# Fitting a nanobody to a RelE/ParE family toxin

The target, a bacterial type II toxin of the RelE/ParE family, posed a problem of mixed chemistry. At this site, greasy leucines and isoleucines lay among polar and charged side chains and the exposed backbone of a glycine-containing loop. A binder had to cover the nonpolar surface without stranding the polar groups beside it.

Target sequence: MAWTTDYTDTALKQLRGLDKQSAKRILDFMDERVSGRDDPRAAGKALTGPLGGLWRYRVGDFRVICDIQDGALRVLVLQLGNRRDIYR

Starting nanobody: QVQLQESGGGLVQPGGSLRLSCAASGSISTIEIMGWYRQPPGKQREWVATITETGSPKYADSVKGRFAISRDNAKNTVYLQMNDLKPEDTAVYYCNAFENWRHSWGQGTQVTVSS

Folding the sequences together gives this model.
């Protein structure tokens, strides 16, 4: 089964706020490691605590918060940002 | 800044039901990620359920099939329907909203399941 990747309007806005190289790294990661693959959980890690039930991928200094929708075979990117902002 | 107000807690017998509500204010847009957490007596806060604006709900294994999270985006309000309550569900229940890389927490509402 092939999984797809989609982005919320929030995630797209955050991508547009990054330099082009960083945005490309994130998009390439999702395309290479998630889209068309049969296990979106082969990379990344389940979030615990205040973001329970969601999934996180790490791309360099960036974190990508996702909703893995098993019934739809879809990974929805909700938010992304530099780890410095997350630790604040 | 987002403020959260929980309501609907109380004392209930095992097997009973409660519905919690959490109203968010201070944001003019729909909050994308909201959830419920609980802190049982003497234990750490634990995740219960998460709901996104457009995604499906997610549940901790311990409540799956008994609890249902839902939201009314027009009211910026999230609900937790708790059915078939058990003594181990006794806890302070907290609402959480995640916006702009920051968590906002409510003050909590006590749920006690006891005969």
């Amino acid at each position: 089964m092939a999984w797809t990747t989609d982005y919320t309007d929030t995630a797209l806005k955050q991508l547009r706020g990054l330099d082009k190289q960083s945005a490309k790294r994130i998009l390439d990661f999702m395309d290479e490691r998630v889209s068309g693959r049969d296990d979106p959980r082969a990379a990344g890690k389940a979030l615990t605590g205040p973001l329970g039930g969601l999934w996180r991928y790490r791309v360099g200094d960036f974190r990508v918060i996702c909703d893995i929708q098993d019934g739809a075979l879809r990974v929805l990117v909700l938010q992304l940002g530099n780890r410095r902002d997350i630790y604040r | 800044q987002v403020q959260l107000q929980e309501s609907g807690g109380g004392l209930v017998q095992p097997g009973g039901s409660l519905r919690l509500s959490c109203a968010a204010s201070g944001s003019i847009s729909t909050i994308e990620i909201m959830g419920w957490y609980r802190q049982p007596p003497g234990k750490q806060r634990e995740w219960v359920a998460t709901i996104t604006e457009t995604g499906s709900p997610k549940y901790a294994d311990s409540v799956k099939g008994r609890f249902a999270i839902s939201r009314d985006n027009a009211k910026n309000t999230v609900y937790l329907q708790m059915n078939d309550l058990k003594p181990e569900d006794t806890a302070v229940y907290y609402c959480n909203a995640f916006e702009n890389w920051r968590h906002s927490w409510g003050q909590g509402t006590q749920v006690t399941v006891s005969s």

All structures and binding outcomes here were computed, not measured in the lab. Each step made one change to the nanobody and compared the variant with the running best, which stayed in place unless a change was carried forward. Numbering is sequential along each chain, not by an antibody scheme.

## Arg102 to Thr

Changing Arg102 to Thr, in CDR3, was predicted to be affinity-neutral. The arginine had sat near the target's Arg88, a like charge, while threonine made no lasting contact. Removing the apparent repulsion brought no benefit, so it had probably cost little.

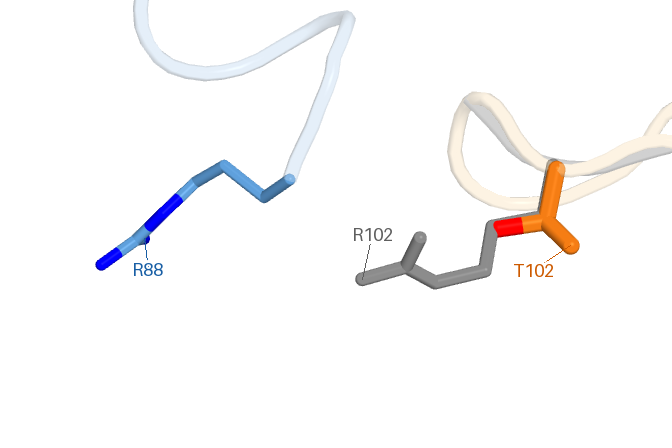
Arg102 to Thr beside Arg88, with the old side chain in gray, the new one in orange and the target in blue. In every panel, a dashed line is a polar contact in that particular model; the text goes by what most predictions agree on, which may be fewer bonds.

## Ile33 to Tyr

When Ile33 to Tyr was modeled in CDR1, the complex was destabilized. Isoleucine had nestled against the target's Leu51, Leu54 and Leu78, but tyrosine missed Leu78. The binder's Glu32 also lost Leu78, though it gained a hydrogen bond to target Thr10. The large, flat ring probably fitted this leucine cluster poorly.

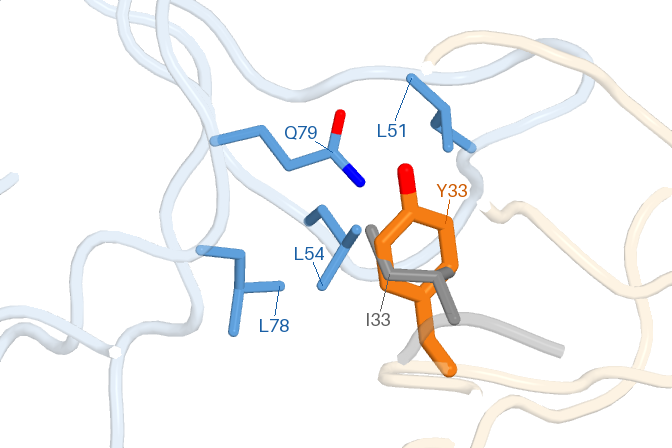
Ile33 to Tyr, with target Leu51, Leu54, Leu78 and Gln79.

## Glu32 to Val

With Glu32 changed to Val, also in CDR1, interaction with the target was predicted to be disfavoured. Glutamate had hydrogen-bonded to target Thr8 and rested against Thr8 and Leu78. Valine touched Leu78 and Gln79 but left Thr8, suggesting that it lacked the reach or polarity this spot needed.

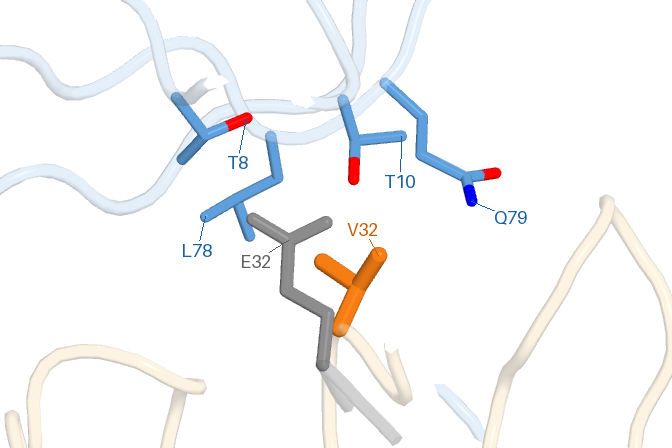
Glu32 to Val, with target Thr8, Thr10, Leu78 and Gln79.

## Phe98 to Gln

In the Phe98 to Gln variant, the binder's predicted hold was essentially unchanged. This CDR3 ring had lain against the target's Leu51 and Gln79, whereas glutamine hydrogen-bonded to Gln79. The new bond may have offset the lost packing, along with CDR1's lost contacts to target Thr8 and Leu78.

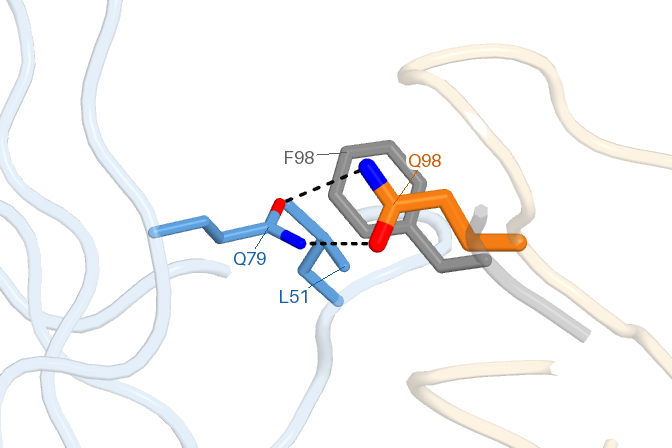
Phe98 to Gln, with target Leu51 and Gln79.

## Trp101 to Leu

Trp101 to Leu, in CDR3, was predicted to enhance affinity. Tryptophan had spread across the target's Ile65, Gln79, Leu80, Gly81 and Ile86. Leucine kept Leu80 and Ile86 and added Asp85, and the backbones of binder Leu101 and Phe98 both formed hydrogen bonds to target Gln79.

The smaller side chain plausibly let the loop settle closer, outweighing the loss of binder Tyr37's contacts with target Gly49. The change was carried forward into the running best.

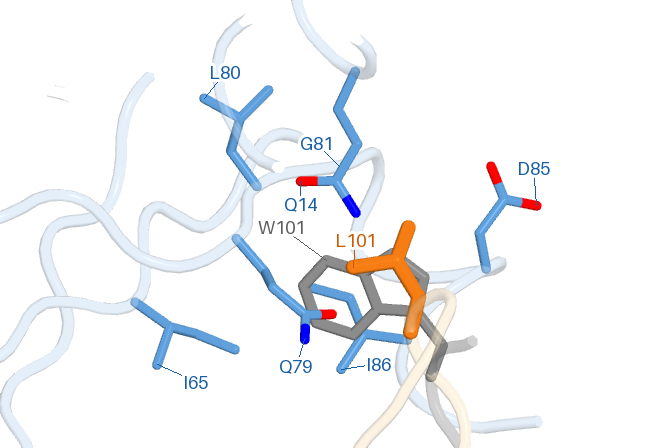
Trp101 to Leu, with target Ile65, Gln79, Leu80, Gly81, Asp85 and Ile86.

## Leu101 to Val

When Leu101 to Val was modeled, the complex was severely destabilized. No reliable binding pose emerged, so there were no new contacts to compare. Valine is shorter and branches next to the backbone, and it may have been unable to reach target Leu80 and Ile86. Shrinking this residue evidently had a limit.

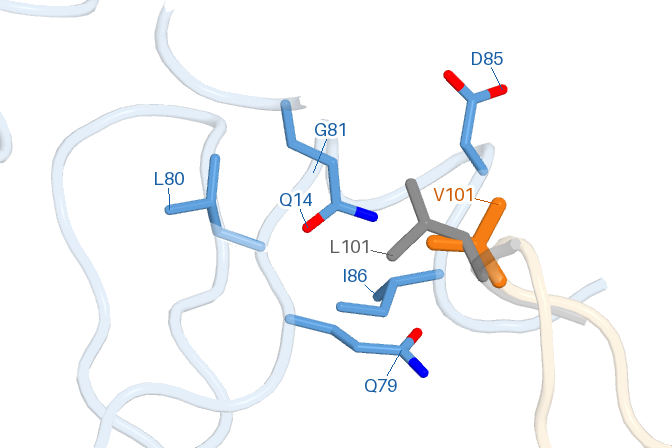
Leu101 to Val, with target Gln79, Leu80, Asp85 and Ile86.

## Glu32 to Tyr

Under the Glu32 to Tyr change, binding was expected to be disfavoured. Tyrosine gave up glutamate's contacts with target Thr8 and Leu78 and found no stable replacement. Despite some gains elsewhere, the binder's framework residues Tyr37 and Trp47 lost hydrogen bonds to the backbone of target Leu51 and Gly52. The rigid ring may have nudged the whole binder aside.

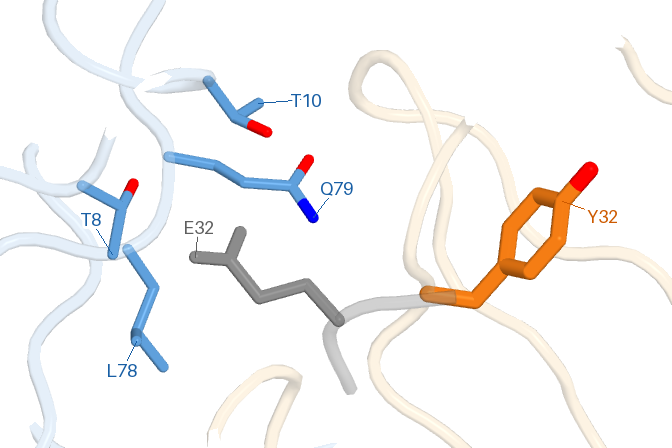
Glu32 to Tyr, with target Thr8, Thr10, Leu78 and Gln79.

## Glu32 to Ser

In the Glu32 to Ser variant, the predicted hold was much weaker. Serine hydrogen-bonded to the target's Gln79 and the backbone of Leu78, but lost the bond to Thr8 and the packing on Thr8 and Leu78. Binder Tyr37 also lost its bond to target Leu51. New hydrogen bonds apparently could not make up for so short a side chain.

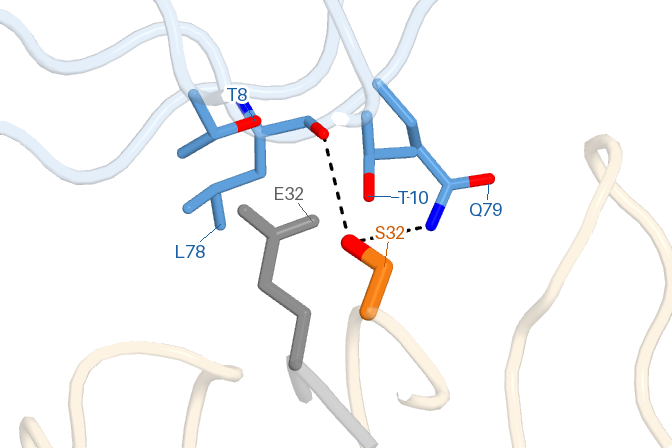
Glu32 to Ser, with target Thr8, Thr10, Leu78 and Gln79.

## Phe98 to Ile

Phe98 to Ile was predicted to reduce affinity sharply. In the running best, phenylalanine touched the target's Leu51, Ile65 and Gln79, and its backbone hydrogen-bonded to Gln79. Isoleucine retained only Leu51, while binder Ile33 lost its own contact with that residue. Glutamine, tolerated here before Leu101 was introduced, had still engaged Gln79, so that link may have mattered more than hydrophobicity.

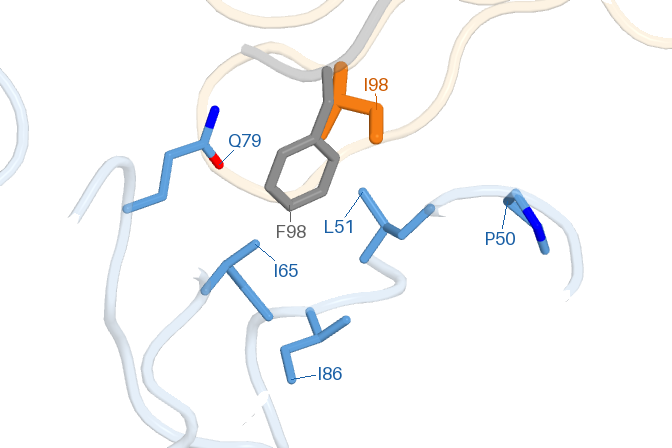
Phe98 to Ile, with target Leu51, Ile65, Gln79 and Ile86.

## Glu32 to Pro

Modeling Glu32 to Pro gave a greatly destabilized complex. Proline leaned on target Gln79 in place of Thr8 and Leu78. New hydrogen bonds appeared elsewhere, but binder Ile33 and Thr50 lost their packing on target Leu51 and Leu54, respectively. Besides lacking reach and a polar tip, proline may have distorted CDR1.

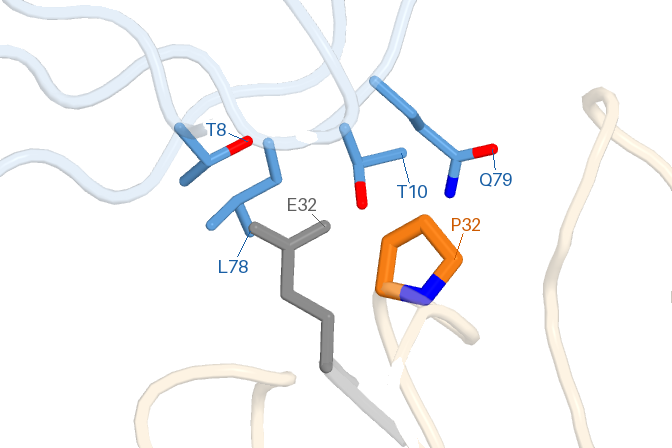
Glu32 to Pro, with target Thr8, Thr10, Leu78 and Gln79.

## Lys58 to Leu

With Lys58 changed to Leu in CDR2, the interaction was predicted to be strongly disfavoured. Lysine had lain against target Gly53 and formed a salt bridge with Asp67, and in the starting design it had also hydrogen-bonded to the backbone of Ile68. The variant could not be placed with confidence. Leucine has no charge to offer Asp67, which was the likely problem.

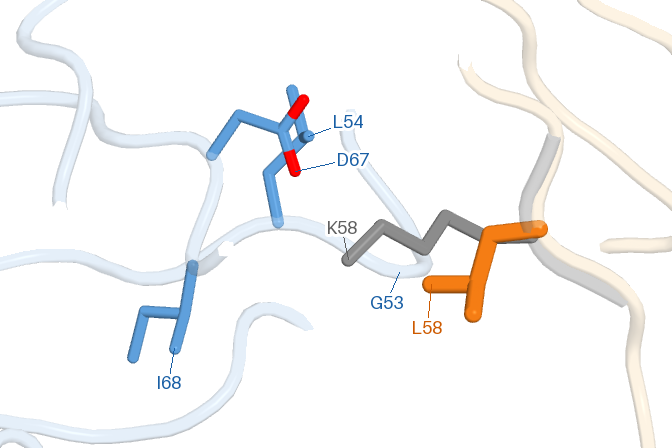
Lys58 to Leu, laid onto the earlier design's pose, with target Gly53, Leu54, Asp67 and Ile68.

## Glu32 to Ala

The Glu32 to Ala variant had a far weaker predicted hold. Alanine lost target Thr8 and merely grazed Thr10, Leu78 and Gln79. Binder Trp47, Thr50 and Phe98 each lost a contact too. As with serine, the side chain seemed too short to brace this part of the interface.

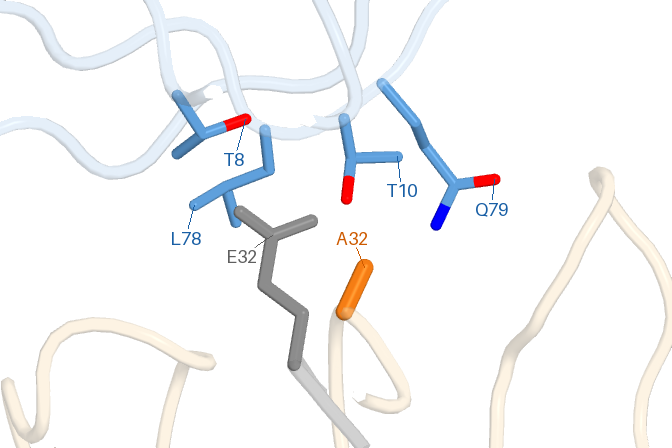
Glu32 to Ala, with target Thr8, Thr10, Leu78 and Gln79.

## Glu32 to Lys

Glu32 to Lys came out about neutral for predicted affinity. Lysine gave up target Thr8 and Leu78 and only brushed Thr10 and Gln79. Binder Ser56 gained a hydrogen bond to target Asp67, while Leu101 lost its bond to Gln79.

These contacts did not explain why lysine fared better than tyrosine or alanine. Still, the result suggested that neither negative charge nor the Thr8 bond was essential, provided the side chain was long, flexible and polar.

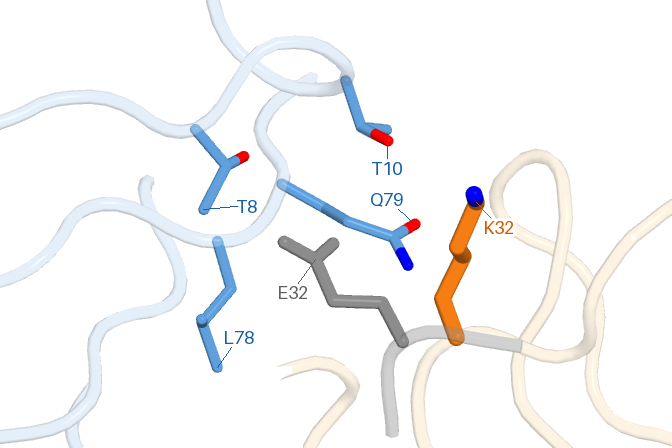
Glu32 to Lys, with target Thr8, Thr10, Leu78 and Gln79.

## Ile33 to Leu

When Ile33 to Leu was modeled, the complex was heavily destabilized. Isoleucine's contacts with target Leu51, Leu54 and Leu78 gave way to an uncertain pose. The two residues are isomers that differ only in where they branch. Taken with the tyrosine result, this suggested that the cluster needed a particular shape as well as a nonpolar surface.

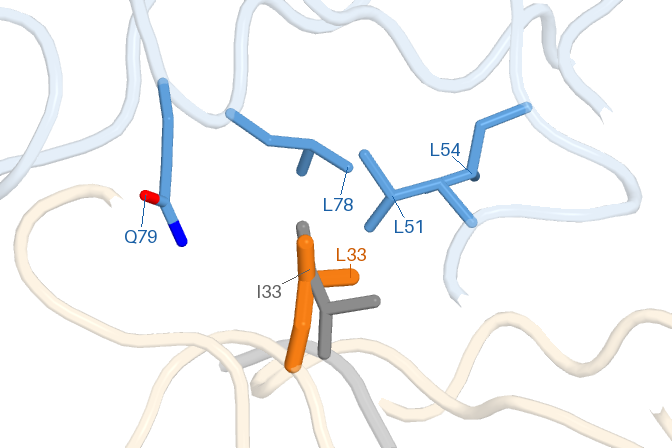
Ile33 to Leu, with target Leu51, Leu54, Leu78 and Gln79.

## Asn100 to Gln

Under the Asn100 to Gln change in CDR3, binding was expected to be largely unaffected. Both amides only skimmed target Gln79. Binder Leu101 gained a backbone-to-backbone hydrogen bond with target Tyr87, and binder Arg102 and His103 came to rest on Tyr87 and Arg88, respectively. These extra contacts with the target's tail brought no clear advantage.

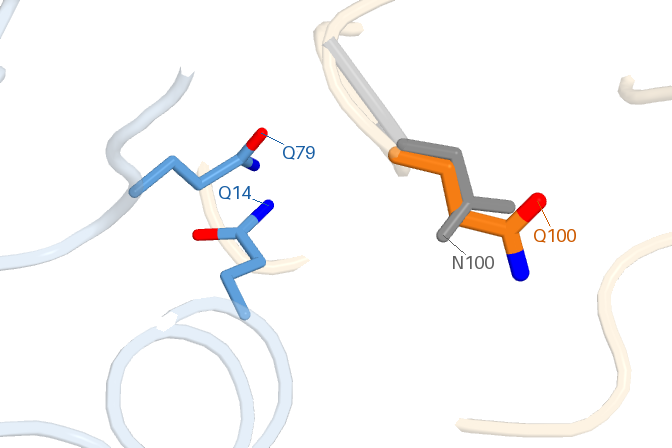
Asn100 to Gln, with target Gln14 and Gln79.

## Glu32 to Gln

In the Glu32 to Gln variant, the binder's predicted hold was stronger. Glutamine kept the hydrogen bond to target Thr8 and the packing on Leu78, and added bonds to Gln79 and the Leu78 backbone. Its amide has glutamate's reach but can donate hydrogen bonds as well as accept them, which suits a backbone carbonyl.

The tail contacts of the previous step appeared again. Since they had not helped then, glutamine's own bonds were the likelier cause. The change was carried forward alongside Leu101.

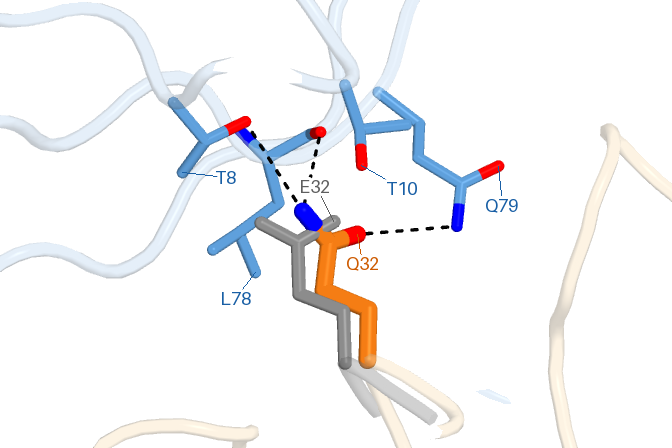
Glu32 to Gln, with target Thr8, Thr10, Leu78 and Gln79.

## Thr52 to Lys

Thr52 to Lys, in CDR2, was predicted to lower affinity substantially. Threonine had made only faint contact with the target's Leu54, Asp67 and Leu78. Lysine formed a salt bridge with Asp67, but binder Ile33 lost target Leu78, and Tyr37 and Trp47 lost their bonds to the backbone of target Leu51 and Gly52. With binder Lys58 already paired to Asp67, a second long cation probably crowded the site.

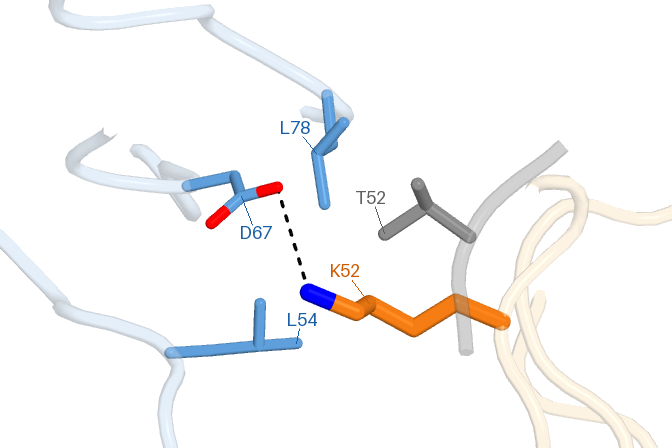
Thr52 to Lys, with target Leu54, Asp67 and Leu78.

## Thr50 to His

Modeling Thr50 to His, also in CDR2, left the complex severely destabilized. Threonine had hydrogen-bonded to the backbone of target Gly52 and pressed against Leu54, whereas the histidine variant yielded no trustworthy pose. The ring was probably too bulky for such a close approach to the target's loop.

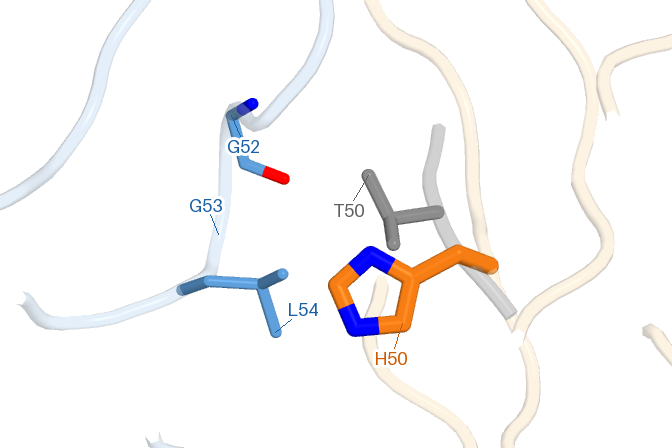
Thr50 to His, with target Gly52, Gly53 and Leu54.

## Thr52 to Ile

With Thr52 changed to Ile, interaction with the target was predicted to be favoured. Threonine's glancing contacts became real packing against target Asp67 and Leu78, with no contacts gained or lost elsewhere. Isoleucine keeps threonine's branching but is longer and nonpolar, so it probably filled a small gap without the disruption seen with lysine. The change was carried forward.

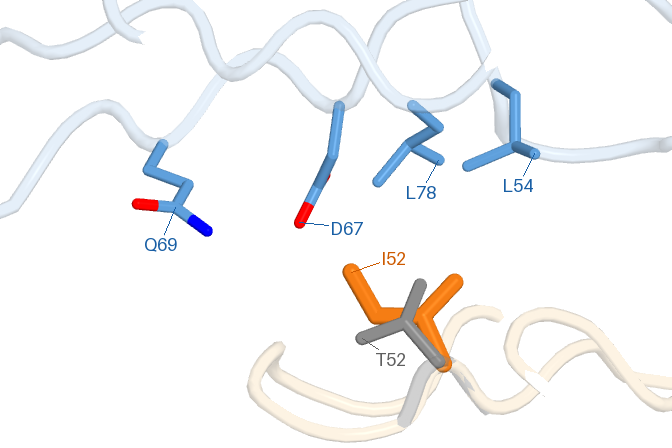
Thr52 to Ile, with target Leu54, Asp67, Gln69 and Leu78.

## The resulting design

The best design combined Trp101 to Leu, Glu32 to Gln and Thr52 to Ile. It was predicted to bind far better than the starting nanobody, with a confidently modeled interface.

Final nanobody: QVQLQESGGGLVQPGGSLRLSCAASGSISTIQIMGWYRQPPGKQREWVATIIETGSPKYADSVKGRFAISRDNAKNTVYLQMNDLKPEDTAVYYCNAFENLRHSWGQGTQVTVSS

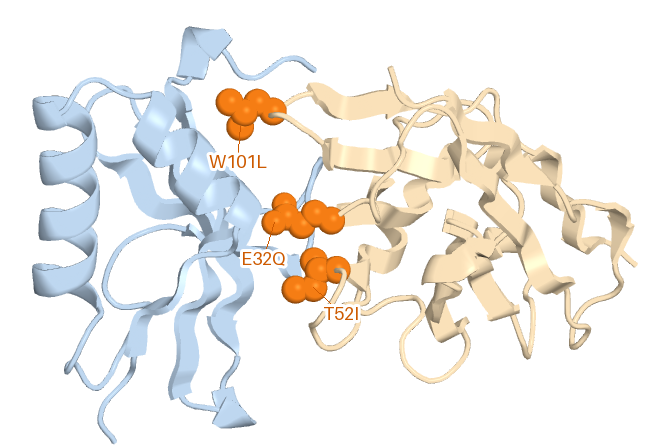
The final complex, with the target in pale blue, the binder in pale orange and the changed side chains as orange spheres.

## What the predictions favored

At the target's leucine cluster, the predictions favored branched nonpolar side chains of the right shape: binder Ile33 against Leu51, Leu54 and Leu78, and Ile52 against Leu78. Next to them, binder position 32 did best with glutamine, which linked target Thr8, Leu78 and Gln79. Short, rigid or aromatic residues fared poorly there.

Along the target's loop from Pro50 to Gly53, the favored designs kept backbone hydrogen bonds from the small Thr50 and from framework Tyr37 and Trp47, although those two were never varied. Target Asp67 was best served by the binder's Lys58, without a second lysine at position 52.

In CDR3, the predictions favored leucine at 101, against target Leu80 and Ile86, and a residue at 98 that stayed engaged with Gln79, as phenylalanine did. Positions 100 and 102 each tolerated the change tried. The changes to avoid were valine at 101, isoleucine at 98, bulk at 50, loss of charge at 58 and reshaping at 33, even to a residue as similar as leucine.